The target, a BRCA1 C Terminus (BRCT) domain-containing protein from Desulfobulbaceae, was represented by this sequence: MSLTEYFANSENREMIASLLDLGLTIETVVQGNSENNPLEGAIFLFTGSLSQMSRNEAKQLVKDLGGRVVSGLSKKVTHLVAGEKAGSKLKKAAELGVTVVDESAFLRIVGRT

The starting binder was a 124-residue nanobody with this sequence: QVQLVESGGGLVQTGDSLRLSCAASGRTYILVAMGWFRQAPGKERELVAAIKVFSGRTYYADFAKGRFTISRDNAKNMLYLRMSSLKPEDTAVYYCAAGSFIPNIYRPEDYDYWGQGTQVTVSS

The site combined a target loop from E35 to A42, carrying both acidic and nonpolar side chains, with a helical stretch bearing A105, R108, I109 and V110. Target L65, T78, H79, T99, V101 and G111 completed it. Residues are numbered sequentially along each chain, not by an antibody scheme. All structures and outcomes described here were computed, and none was measured. Each variant was made from the best design so far, called the parent sequence, and its swaps were kept only if predicted binding improved.

Bearing the swap V to I at position 32, the binder was predicted to bind the target with about unchanged strength. In CDR1, the valine had only grazed target P38, L39 and I109. Isoleucine settled against P38 alone, so its extra carbon apparently added little useful contact.

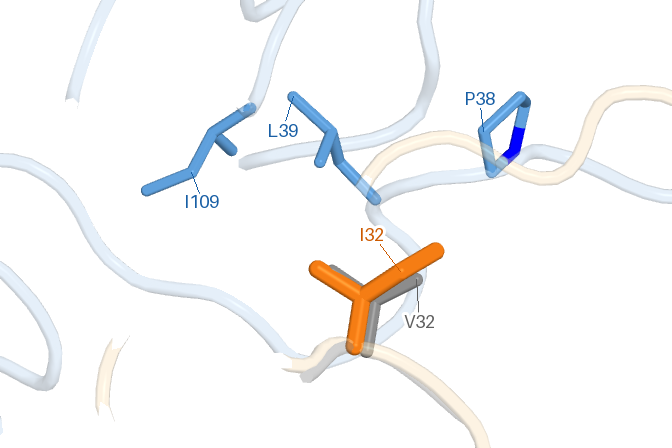
V to I at position 32, with the old side chain in gray, the new one in orange and target P38, L39 and I109 in blue. Each close-up shows one of several predicted models, with close polar atoms joined by dashes; the text follows the consensus of the predictions, so the two can differ.

Versus the parent sequence, a variant combining T to A at position 58 with P to F at position 103 was predicted to bind worse. Position 58, in CDR2, made no lasting contact in either form. In CDR3, the backbone hydrogen bond from P103 to target N36 gave way to a faint touch, although binder Y106 gained contact with target N33. Losing proline's rigidity may have unsettled the loop, but the two swaps were not separated.

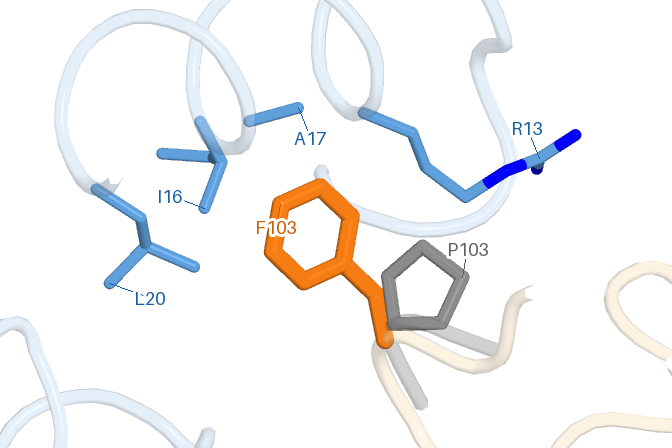
P to F at position 103, with the old binder laid onto the new pose and target R13, I16, A17 and L20 drawn.

When S to Q at position 100 was introduced, the computed result was a large impairment of binding. The small CDR3 serine had lightly touched target R108 and I109, whereas the glutamine variant could not be placed reliably on the target. There may have been too little room beside the helix for a longer side chain.

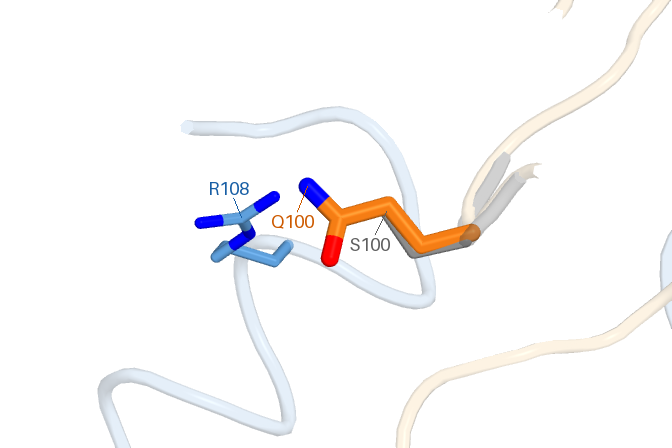
S to Q at position 100, with the variant laid onto the parent's pose beside target R108.

With Y to H at position 29 and K to E at position 52, the binder was predicted to bind far less strongly. Binder Y29 had rested on target T99 and V101, while K52, in CDR2, had formed a salt bridge with target E40 and a hydrogen bond to the backbone of target N37. No dependable pose emerged for the variant. Repulsion between the new glutamate and the acidic loop was a plausible cause, though the histidine's share was unknown.

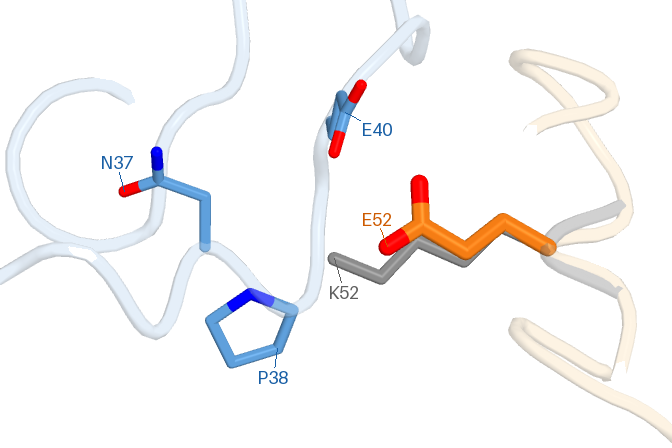
K to E at position 52, with the variant laid onto the parent's pose beside target N37, P38 and E40.

Compared with the parent sequence, K to R at position 52 together with S to A at position 100 gave better predicted binding, and both were carried forward. The pose shifted, and the arginine lay against target P38 in place of lysine's bonds to N37 and E40. The alanine brushed target R108 and I109 as serine had, while binder F101 lost its contact with target P38. These contacts did not readily explain the gain, and neither swap could be credited alone.

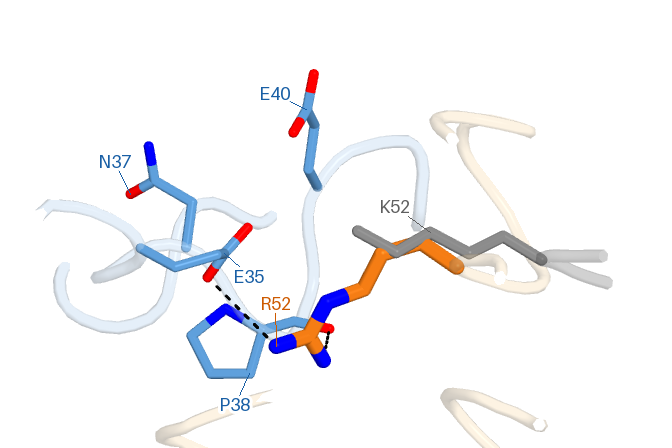
K to R at position 52, beside target E35, N37, P38 and E40.

Introducing I to V at position 102 brought a predicted improvement, and this variant became the parent sequence. Both side chains, in CDR3, only skimmed target P38. The pose shifted again, so the smaller residue may have let the binder sit differently, but its own contacts offered no explanation.

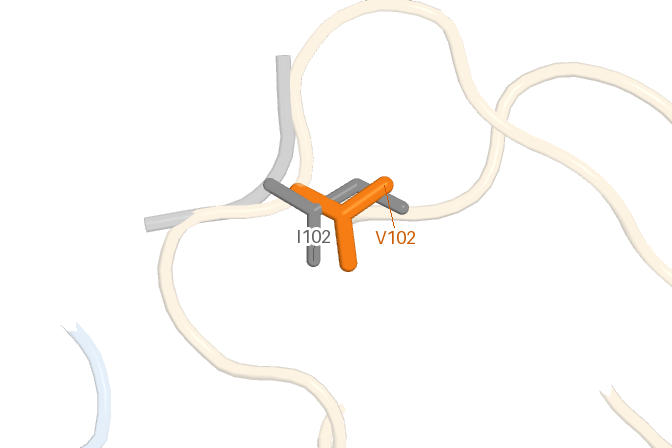
I to V at position 102, with no target residue close enough to be drawn.

Carrying I to E at position 30, the binder was expected to bind less strongly. This CDR1 isoleucine had packed against target I109. Glutamate instead lay along target R108 and formed a salt bridge with it, while binder Y113 lost its hydrogen bond to that arginine. The new ion pair apparently did not repay the lost nonpolar contact and the cost of drawing a charge out of water.

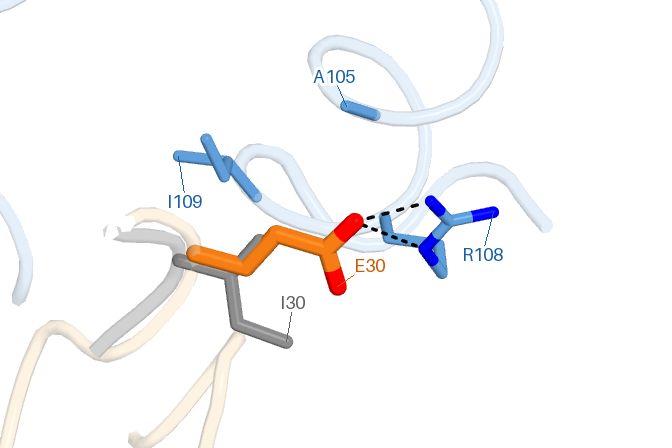
I to E at position 30, beside target A105, R108 and I109.

Against the parent sequence, the variant with D to N at position 112 bound about equally well in the model. Neutralizing this CDR3 aspartate removed its salt bridge with target R108, and the hydrogen bond from binder Y113 to R108 went too. These polar links therefore seemed to contribute little, as is common where water competes for the same groups.

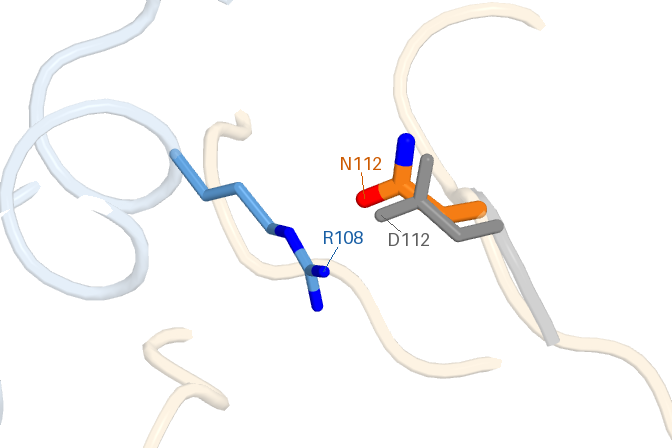
D to N at position 112, near target R108.

When R to Y at position 57 was introduced, predicted binding was impaired. The CDR2 arginine had hardly reached target E40, and tyrosine made similarly faint contact with target S34 and E40. Binder R52 also lost a hydrogen bond that it had by then formed to the backbone of target P38. A bulky, rigid ring may have fitted poorly beside this loop, though such light contacts left the cause uncertain.

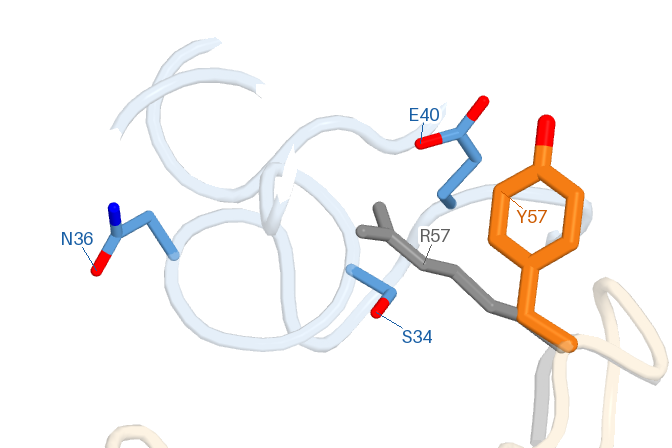
R to Y at position 57, near target S34, N36 and E40.

Bearing V to M at position 32, the binder was predicted to bind far more strongly, and the swap entered the parent sequence. Where valine had made only glancing contacts, methionine packed against target L39, H79 and I109, and binder F101 gained contact with I109 as well. The hydrogen bond from binder R52 to target P38 was lost, which suggested that it was dispensable. Methionine's long, flexible side chain probably reached a largely nonpolar surface that the shorter, branched valine and isoleucine could not cover.

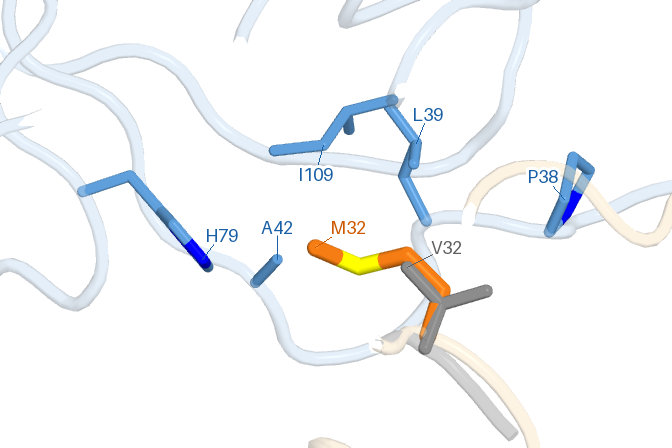
V to M at position 32, among target P38, L39, A42, H79 and I109.

Versus this parent sequence, Y to D at position 29 gave about the same computed binding. Aspartate kept the backbone hydrogen bond to target H79 and the contact with V101 but gave up T99, while binder I30 gained contact with target A105. The ring thus appeared unnecessary, perhaps because a backbone bond needs no particular side chain.

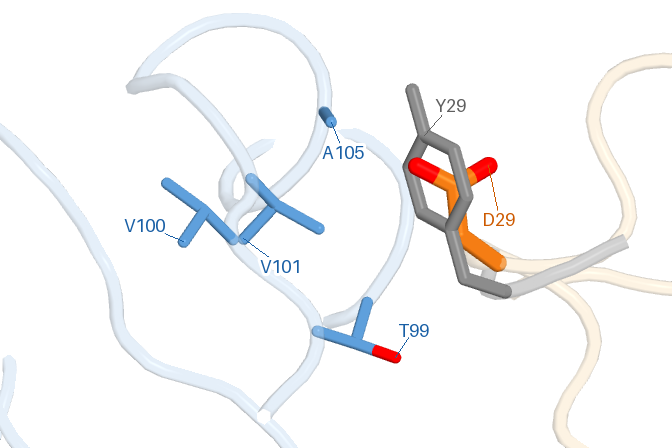
Y to D at position 29, beside target T99, V100, V101 and A105.

Introducing F to Y at position 101 left predicted binding essentially unchanged. Both rings, in CDR3, lay against target P38, L65, I109, V110 and G111. The shared aromatic surface seemed to do the work, with the added hydroxyl merely tolerated.

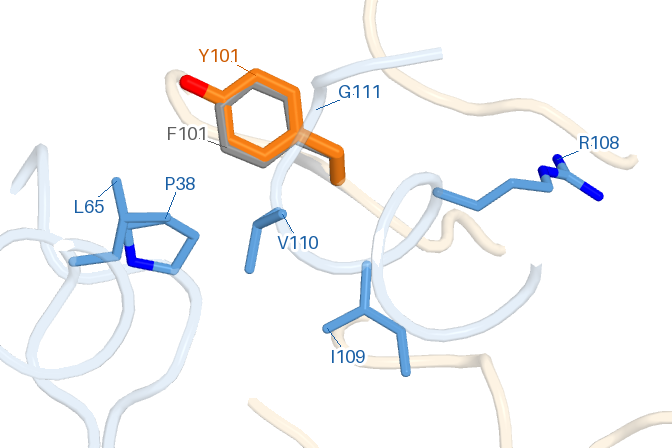
F to Y at position 101, among target P38, L65, R108, I109, V110 and G111.

With Y to H at position 106, the binder was expected to bind with similar strength. The CDR3 tyrosine had no persistent target contact, and histidine only brushed target E35, consistent with a peripheral position. Binder A100 lost the packing it had acquired against target R108, without evident cost.

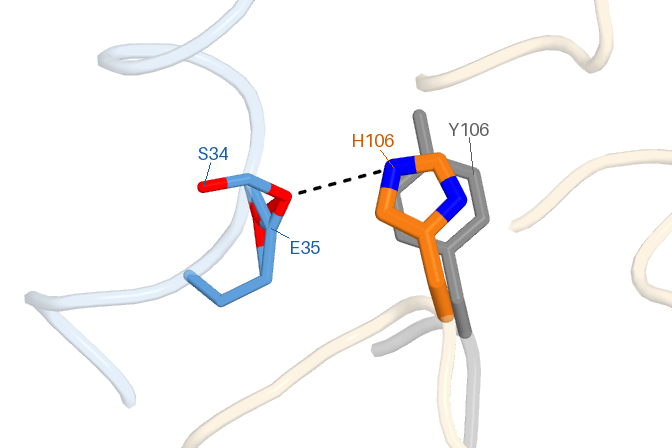
Y to H at position 106, near target S34 and E35.

Relative to the parent sequence, the variant with R to L at position 57 was predicted to bind about equally well. Arginine had grazed target E35 and E40, and leucine grazed only E40. Despite its acidic neighbours, the positive charge seemed to have earned little.

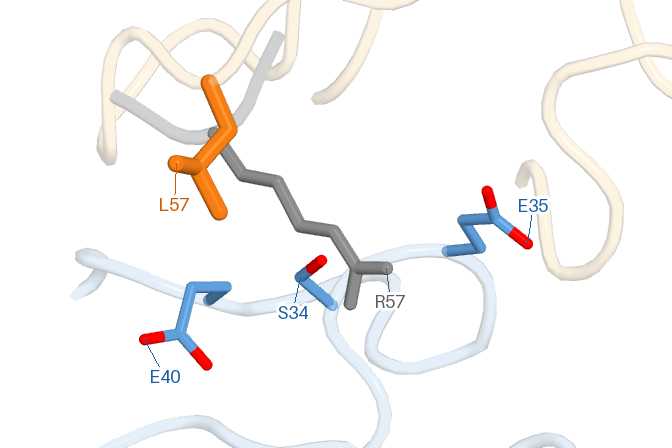
R to L at position 57, near target S34, E35 and E40.

When R to K at position 57 and Y to E at position 113 were introduced together, modelled binding hardly changed. Lysine retained the faint contacts with target E35 and E40, while the CDR3 glutamate replaced tyrosine's hydrogen bond to target R108 with a salt bridge. Unless the swaps offset each other, another ion pair with R108 offered no advantage.

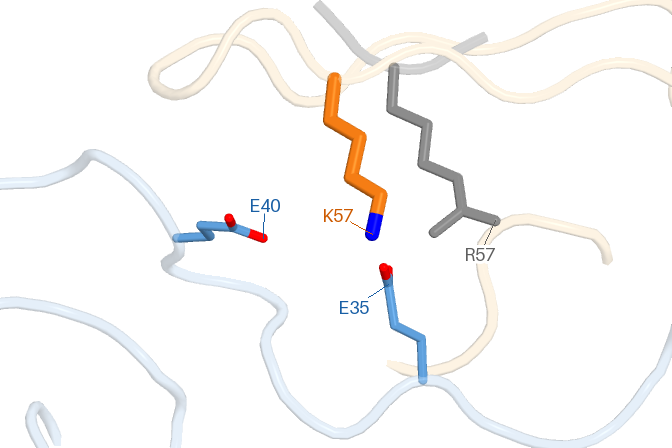
R to K at position 57, near target E35 and E40.

Carrying F to T at position 101, the binder was predicted to bind less strongly. Threonine still met target P38 and formed hydrogen bonds to the backbone of target R108, I109 and G111, but it gave up the ring's packing against L65, I109, V110 and G111. Since tyrosine had been tolerated, broad aromatic coverage probably mattered more here than added polar bonds.

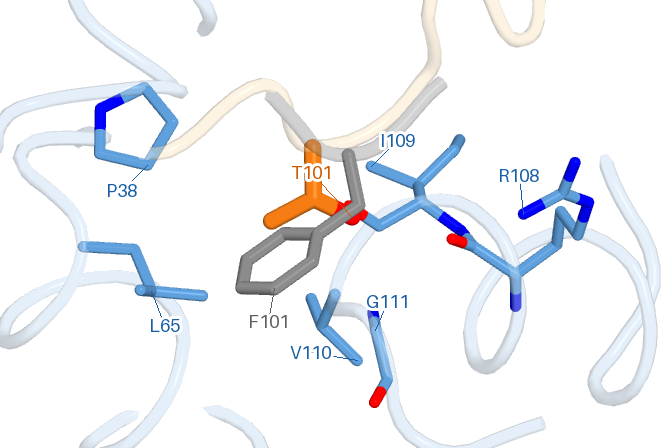
F to T at position 101, among target P38, L65, R108, I109, V110 and G111.

Versus the parent sequence, I to V at position 30 gave comparable predicted binding. Packing against target I109 loosened to light contact with A105, R108 and I109. That a smaller nonpolar residue sufficed suggested that the earlier glutamate had suffered more from its charge than from lost packing.

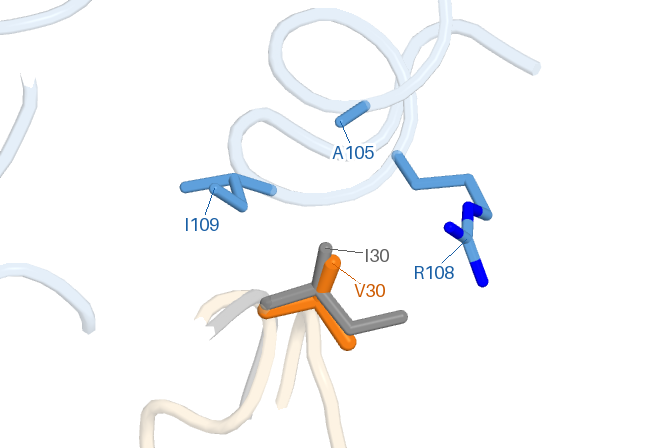
I to V at position 30, beside target A105, R108 and I109.

Introducing R to S at position 57 produced no clear change in computed binding. Serine formed a hydrogen bond to target E40 in place of arginine's slight contacts with E35 and E40. This position had thus accepted basic, aliphatic and small polar side chains, and of those tried only tyrosine was disfavored.

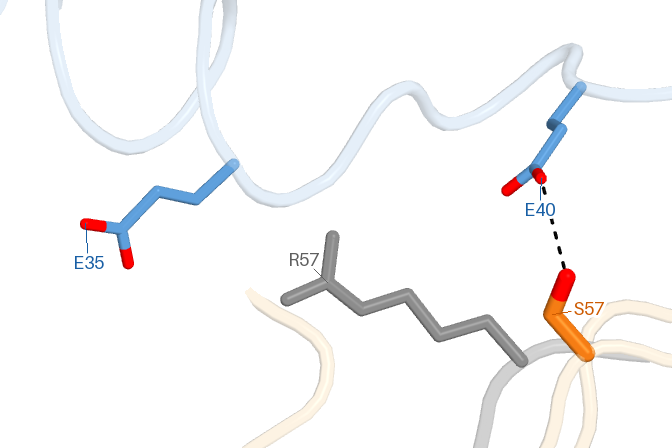
R to S at position 57, near target E35 and E40.

The best design overall carried V to M at position 32, K to R at position 52, S to A at position 100 and I to V at position 102. It was predicted to bind far better than the starting nanobody, and its interface was modelled with confidence. Its sequence was: QVQLVESGGGLVQTGDSLRLSCAASGRTYILMAMGWFRQAPGKERELVAAIRVFSGRTYYADFAKGRFTISRDNAKNMLYLRMSSLKPEDTAVYYCAAGAFVPNIYRPEDYDYWGQGTQVTVSS

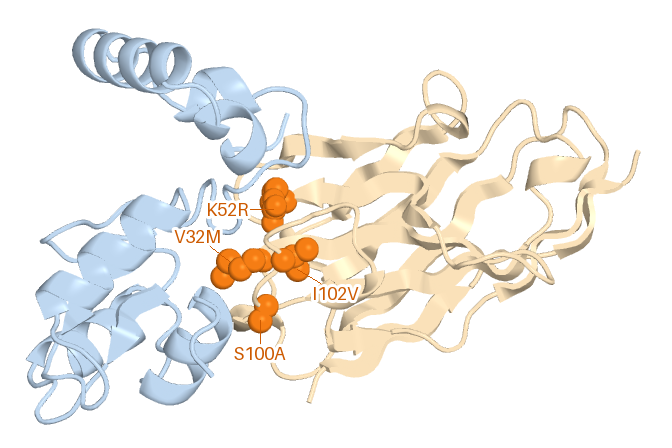
The final complex, with the target in pale blue, the binder in pale orange and the side chains that differ from the start as orange spheres.

Taken together, the predictions favored nonpolar coverage of the target surface around P38, L39, L65, H79 and I109. On the binder, this meant the reach of methionine at position 32, an aromatic ring at position 101 and a nonpolar residue at position 30. Valine was preferred to isoleucine at position 102, while arginine at 52 and alanine at 100 were supported only as a pair. Binder F54 covered target G41, A42, T78 and H79, and binder S55 and Y59 met target E40 and E35 respectively, but these three positions were never varied.

The predictions disfavored glutamine at binder position 100, glutamate at 30, tyrosine at 57 and a small polar residue in place of the ring at 101. Paired swaps also cast suspicion on an acid at 52 and on replacing the proline at 103. Binder positions 29, 106, 112 and 113 each tolerated a swap, and added salt bridges or hydrogen bonds to target R108 and E40 brought no predicted gain, whereas fuller nonpolar packing from position 32 brought the largest.